The starting design is an 88-residue minibinder that lays its second and third helices against a mostly helical target, a DNA polymerase III delta subunit-like C-terminal domain-containing protein from unclassified Actinomycetota. All structures and binding effects described here are computed, not measured.

Target: MQPTSVAWRMARHVALVLEVRARQDRGESLSDVKSQMAEHPFVVQKAFETARDADPDQLEAVLRAIRDYEWEVKSGQIDPELGLDVLLTRL

Starting binder: QSPISLEELAELIIKELKASSSSEKREELKGFLRIIISLAEIEAIELVLEVQRGKRSEEREKEFREAIRKLREYLEILMKMLEVVSRN

The two are predicted to dock like this:
Amino acid sequence: MQPTSVAWRMARHVALVLEVRARQDRGESLSDVKSQMAEHPFVVQKAFETARDADPDQLEAVLRAIRDYEWEVKSGQIDPELGLDVLLTRL
Amino acid sequence: QSPISLEELAELIIKELKASSSSEKREELKGFLRIIISLAEIEAIELVLEVQRGKRSEEREKEFREAIRKLREYLEILMKMLEVVSRN
Repeated sequence: MQPTSVAWRMARHVALVLEVRARQDRGESLSDVKSQMAEHPFVVQKAFETARDADPDQLEAVLRAIRDYEWEVKSGQIDPELGLDVLLTRL
Repeated sequence: QSPISLEELAELIIKELKASSSSEKREELKGFLRIIISLAEIEAIELVLEVQRGKRSEEREKEFREAIRKLREYLEILMKMLEVVSRN
């Protein structure tokens, strides 16, 4: 499995946590969020718990860092394995 | 910290996959493994958030390096699990 595949999945999950946090901020309950979202209820519940303690600005910064990593690898600017280590230090 | 061991649960499912002769059972077990992988990926996000919090403490350097080490290790485990799920 290539590091970029893991990074892509991580970005999807950061976006999930951000969406869940936005719903929490609007007053939606865990039950409401589970019924509205397509992801498996166990995954939604984990995201809900994680979102409670998360700073949305930090999550957005993480998402941007992952997206920049994907671009750097896709454009040939950095090796995927080395770029993963660099991404981890930028967080 | 957390007593939850997603890795241990994944190992049990992988063991059951190896023992199963039923195509239907194997697809069900792969479905469970995909859910566990997703849970583990969200746990990795929690580690990322710990890295960010560590930047501002007096033990920032130590906490930062430990969190990075844990996160790197966790990502490698995730890559191995994803290979198992994508194999047929």

Binder helix 2 runs from the target's H40 and F42, past H13 and K46, to L59 and L91. Helix 3 covers the target's L88 and reaches its N-terminus. Each step mutates the binder and is compared with the baseline, the best design so far.

## Step 1: E41M and Q52R

What follows from replacing two polar residues on helix 2?

Result: Predicted affinity increases, and this becomes the baseline. M41 gives up glutamate's salt bridge to target R9 and hydrogen bond to H13, but packs against both and adds M10. Binder S38 now hydrogen-bonds to H13. Where Q52 only leaned on target Q58, R52 hydrogen-bonds to it and reaches L91. Either mutation could supply the gain.

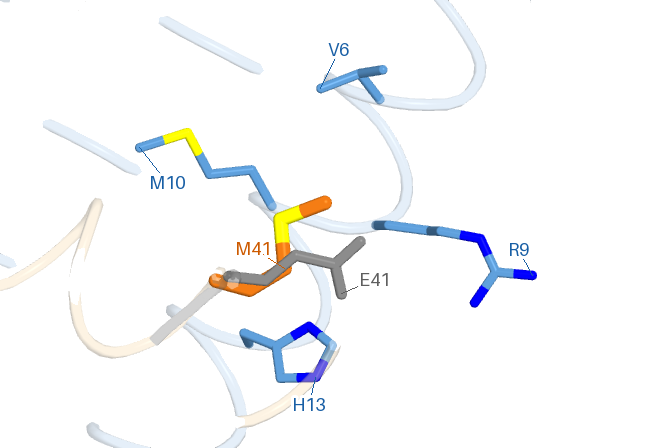
E41M beside target R9, M10 and H13, with the old side chain gray, the new one orange and target residues blue. Here and below, any dashes link polar atoms that lie close in one sampled model; only those that persist from model to model count as bonds in the text.

## Step 2: I42G and E46H

How do glycine and histidine fare midway along helix 2?

Result: The pair ranks worse. I42 lay among target H13, K46, A47 and T50, a space glycine cannot fill. H46 loses glutamate's salt bridge to target K46 and hydrogen bond to T50. Both losses plausibly matter, as may glycine's poor helix propensity.

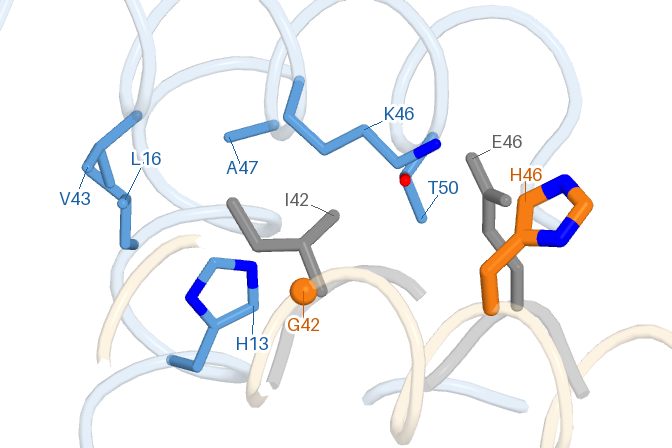
I42G and E46H near target H13, K46, A47 and T50.

## Step 3: E43Y and L49F

What do two aromatic rings do on helix 2?

Result: Predicted binding is much weaker. Y43 has no lasting target contact, whereas E43 paired with target K46. F49 keeps leucine's contacts with target Q58 and L59 and adds A54, but binder R52 loses its hydrogen bond. The lost charge pair is a likely cost, though the ring at 49 may contribute.

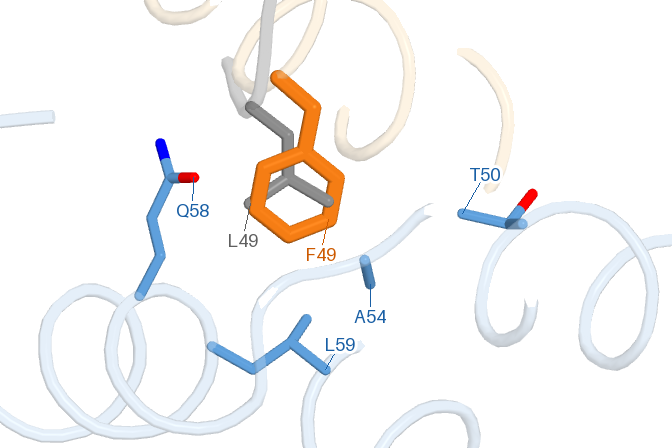
L49F beside target A54, Q58 and L59.

## Step 4: R72N and E83I

What happens when helix 3 sheds two charges?

Result: The change is predicted to be tolerated, without a gain, so the baseline stays. N72 loses the salt bridge to target D85 but still packs against L88. E83 only grazed target M1, and I83 has no stable contact. Neither charge appears essential.

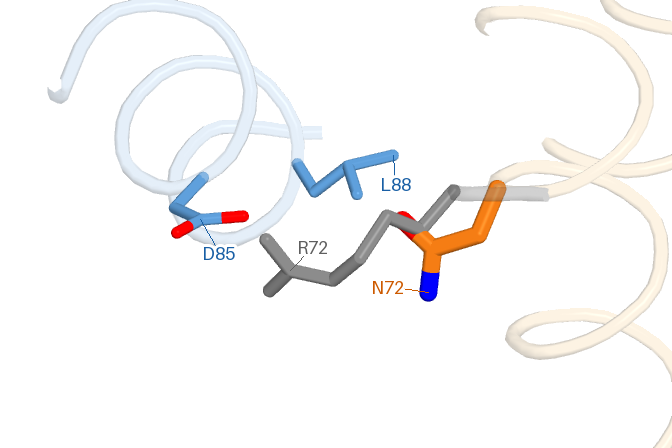
R72N beside target D85 and L88.

## Step 5: V51I

What does one extra carbon do at position 51?

Result: This design outperforms the baseline in silico and replaces it. Valine and isoleucine both merely brush target L91, and binder R52 loses its contact with that residue. The contacts do not explain the gain.

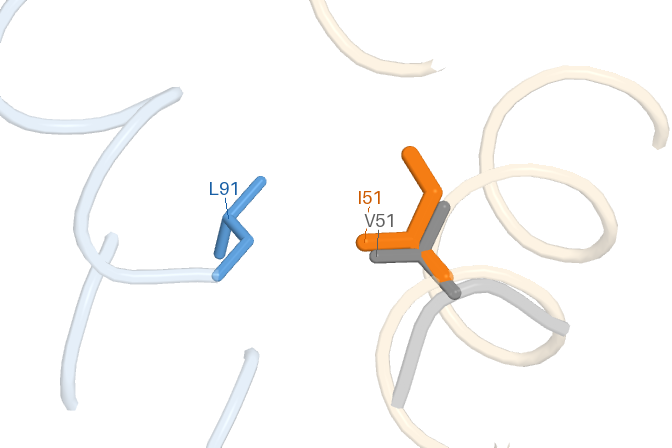
V51I near target L91.

## Step 6: E61K

Does a charge reversal at position 61 of helix 3 matter?

Result: Predicted affinity decreases. Neither side chain holds a target contact, although binder R52 leaves target V62 and binder I68 leaves L88. The effect may be indirect, through the binder's own structure or overall charge.

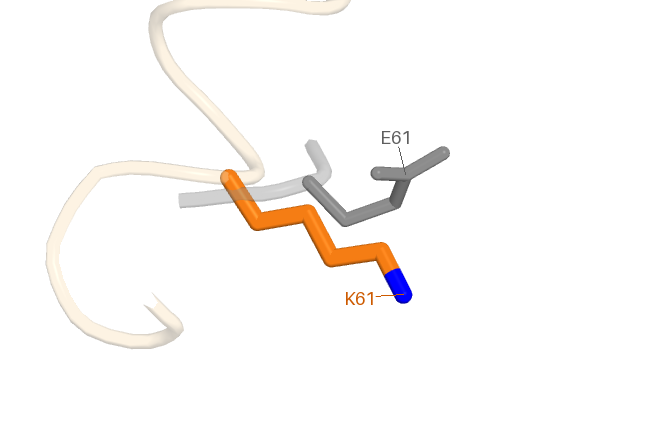
E61K, with no target residue close enough to draw.

## Step 7: I42F and L75I

How does the interface respond to a ring at 42 and isoleucine at 75?

Result: The ranking is about level, and the baseline is kept. Binder F42 retains target H13, K46 and A47, exchanging T50 for V17 and V43. I75 loses leucine's contact with target L88. Position 42 seems to accept a larger hydrophobe, though opposing effects could cancel.

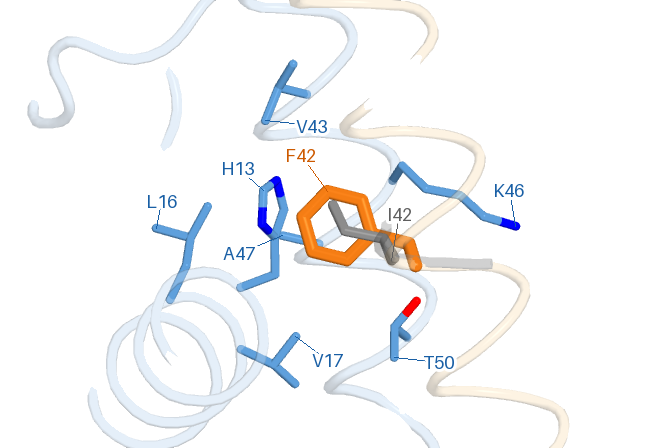
I42F among target H13, V17, V43, K46 and A47.

## Step 8: I42K

What does lysine do at that same position?

Result: The mutation is predicted to be damaging. The binder adopts a different pose, with K42 against target R67 and W71. Isoleucine's old site, flanked by target K46, probably disfavors a buried positive charge.

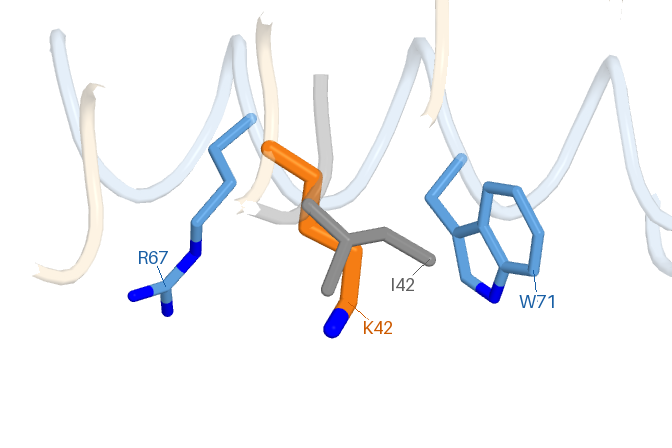
I42K near target R67 and W71, with the old binder laid onto the new pose.

## Step 9: R72E

What if position 72 turns negative?

Result: The design underperforms in silico. In this baseline, R72 forms salt bridges with target E81 and D85. E72 still packs against L88 but puts a like charge near D85. Since neutral asparagine was tolerated in step 4, repulsion is a likelier cause than the missing bridges.

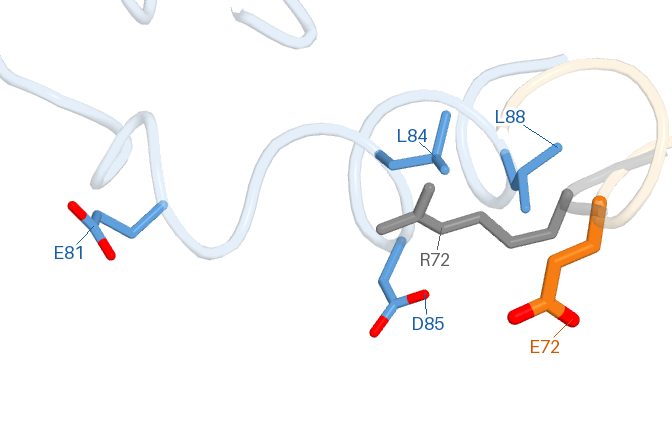
R72E near target E81, D85 and L88.

## Step 10: V48L and L75M

What comes of lengthening a hydrophobic side chain on each helix?

Result: Predicted binding is weaker. L48 meets target V62 and L91, as valine did, while binder R52 loses V62. M75 trades target L88 for V6 and M10. Crowding at 48 or reduced cover of L88 could be responsible.

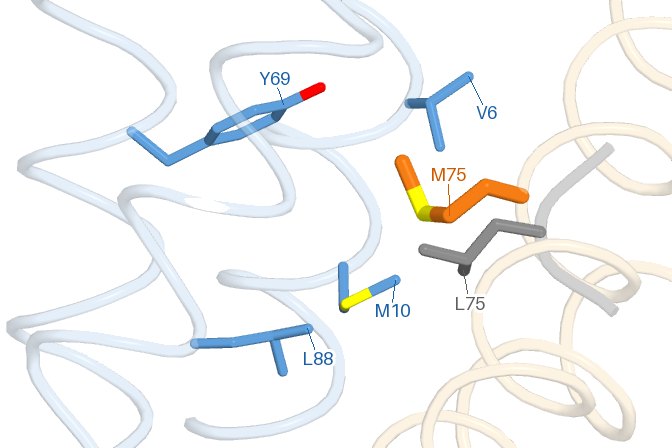
L75M among target V6, M10 and L88.

## Step 11: I68M

How does a flexible methionine compare with isoleucine on helix 3?

Result: Predicted affinity is essentially unchanged, so I68 stays. Both side chains pack against target L88, suggesting that either hydrophobic shape serves. Added contacts from binder L71, R72 and L75 bring no evident benefit.

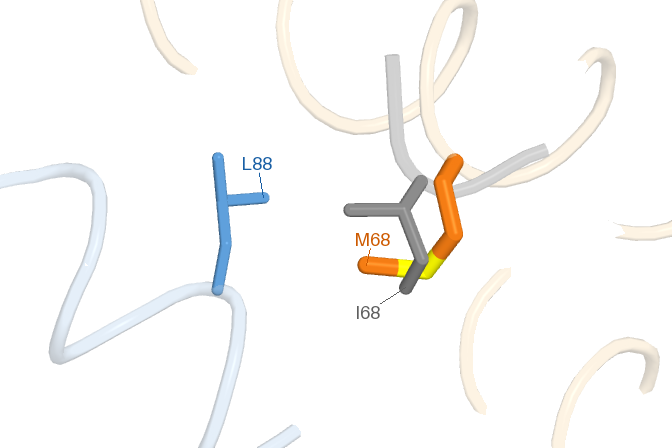
I68M beside target L88.

## Step 12: E43Y and L49V

What if tyrosine at 43 comes with valine at 49?

Result: The design ranks far worse. Y43 again loses the salt bridge to target K46, and V49 shifts from target Q58 and L59 to D53 and A54. Binder I42 and E46 also lose contacts with target T50. E43Y is common to this step and step 3, making it a suspect, but both also replace L49.

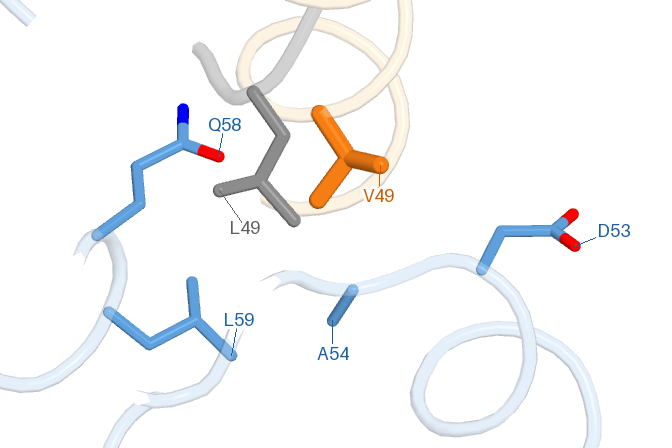
L49V near target D53, A54, Q58 and L59.

## Step 13: I51L

Does the position of the branch matter at 51?

Result: Leucine is tolerated in silico but does not displace the baseline. It loses isoleucine's faint contact with target L91, which suggests that this touch contributes little.

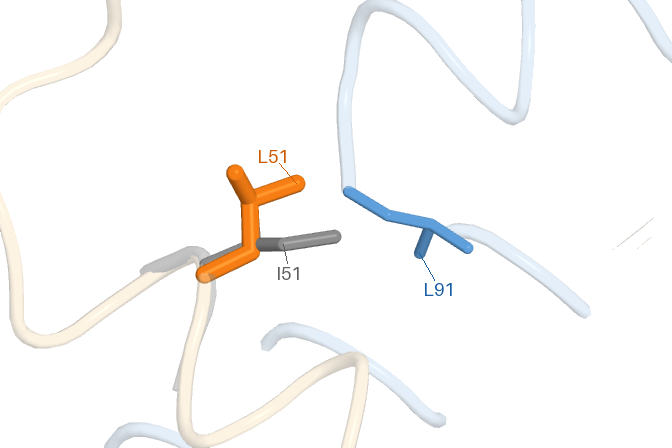
I51L near target L91.

## Step 14: I35T and R52S

How do small hydroxyl side chains fare toward the ends of helix 2?

Result: Predicted affinity decreases. T35 keeps isoleucine's contact with target H40. S52 only skims target Q58, losing arginine's hydrogen bond there and its packing against V62. The shorter reach at 52 is the more visible cost, though it is not tested alone.

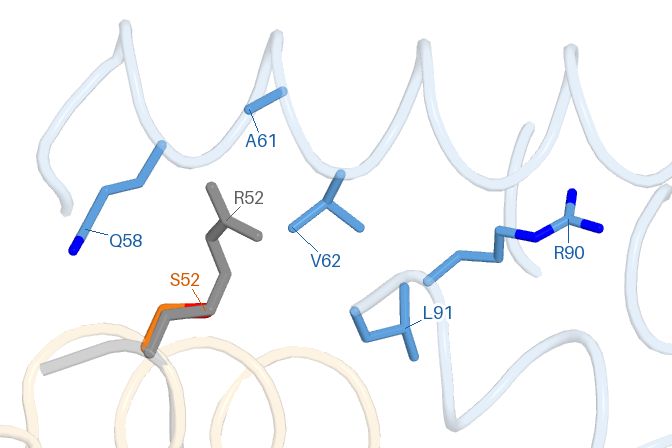
R52S near target Q58, V62 and L91.

## Step 15: I51V and R72T

What happens when valine returns to 51 and threonine takes 72?

Result: The pair ranks about the same and is not carried forward. V51 loses the light touch on target L91. T72 gives up the bridges to target E81 and D85 but packs against L84 and L88. Binder R69 now pairs with D85, which may compensate.

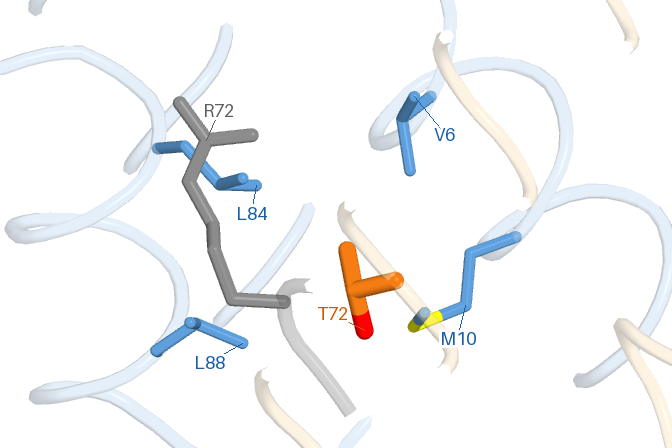
R72T near target L84 and L88, with the old binder laid onto the new pose.

## Step 16: I35L and V48I

What do two conservative hydrophobic swaps on helix 2 do?

Result: They underperform in silico. L35 keeps target H40 and adds F42, which binder L39 loses. I48 retains target V62 and L91, but binder R52 loses V62, as in step 10. Both enlargements at 48 accompany a decline, hinting at limited room, although each has a partner mutation.

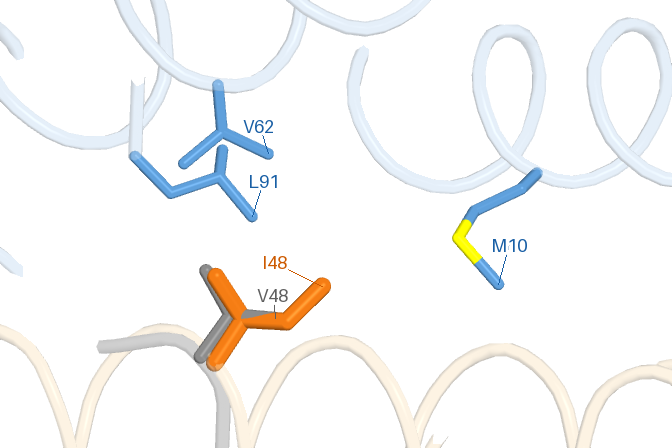
V48I near target M10, V62 and L91.

## Step 17: L39I and M41D

How do isoleucine at 39 and an acid at 41 compare with the baseline?

Result: Predicted binding is weaker. I39 keeps target V43 and K46 but loses F42. D41 still contacts target M10, and forms a salt bridge with R9 and a hydrogen bond with H13. Together with step 1, this suggests that methionine's packing is worth more than an acid's polar bonds, though L39I may share the cost.

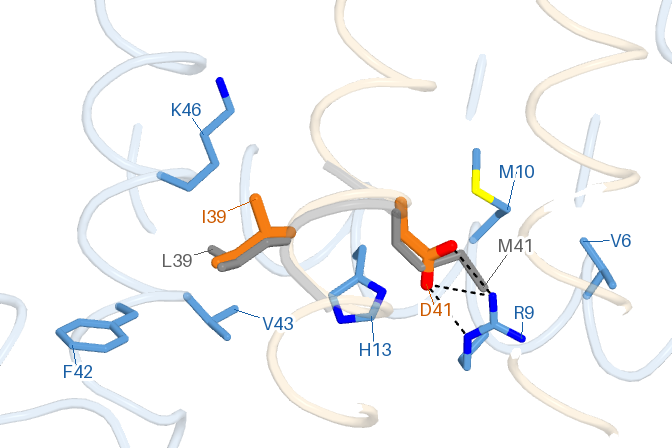
M41D and L39I near target R9, M10, H13, F42, V43 and K46.

## What the target wants

The best design comes from step 5 and carries E41M, Q52R and V51I. It ranks far better than the start, with a confidently predicted interface.

Final binder: QSPISLEELAELIIKELKASSSSEKREELKGFLRIIISLAMIEAIELVLEIRRGKRSEEREKEFREAIRKLREYLEILMKMLEVVSRN

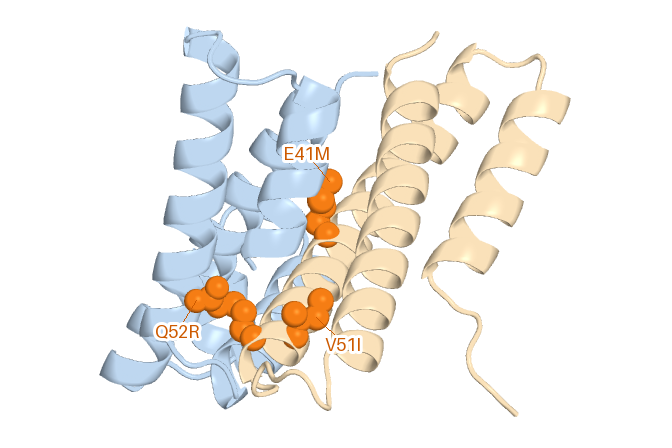
The final complex, with the target pale blue, the binder pale orange and side chains that differ from the start as orange spheres.

The predictions favor a hydrophobic face on binder helix 2. L39 lies against target F42 and V43, M41 and I45 cover M10 and H13, and position 42 takes a substantial hydrophobe between H13 and K46. Further along, compact V48 meets target V62 and L91, and L49 meets L59. Isoleucine is a favorable choice at 51, for unclear reasons.

The favored polar residues are binder E43 and E46 beside target K46, S38 at H13, and a long R52 reaching Q58. On helix 3, hydrophobic residues at 68, 71 and 75 cover target L88, while position 72 accepts arginine or a neutral polar side chain.

The clearest changes to avoid are lysine at 42 or 61 and glutamate at 72. Paired mutations also argue against glycine at 42, aspartate at 41, serine at 52 and larger residues at 48. The largest predicted losses come from replacing E43 and L49 together.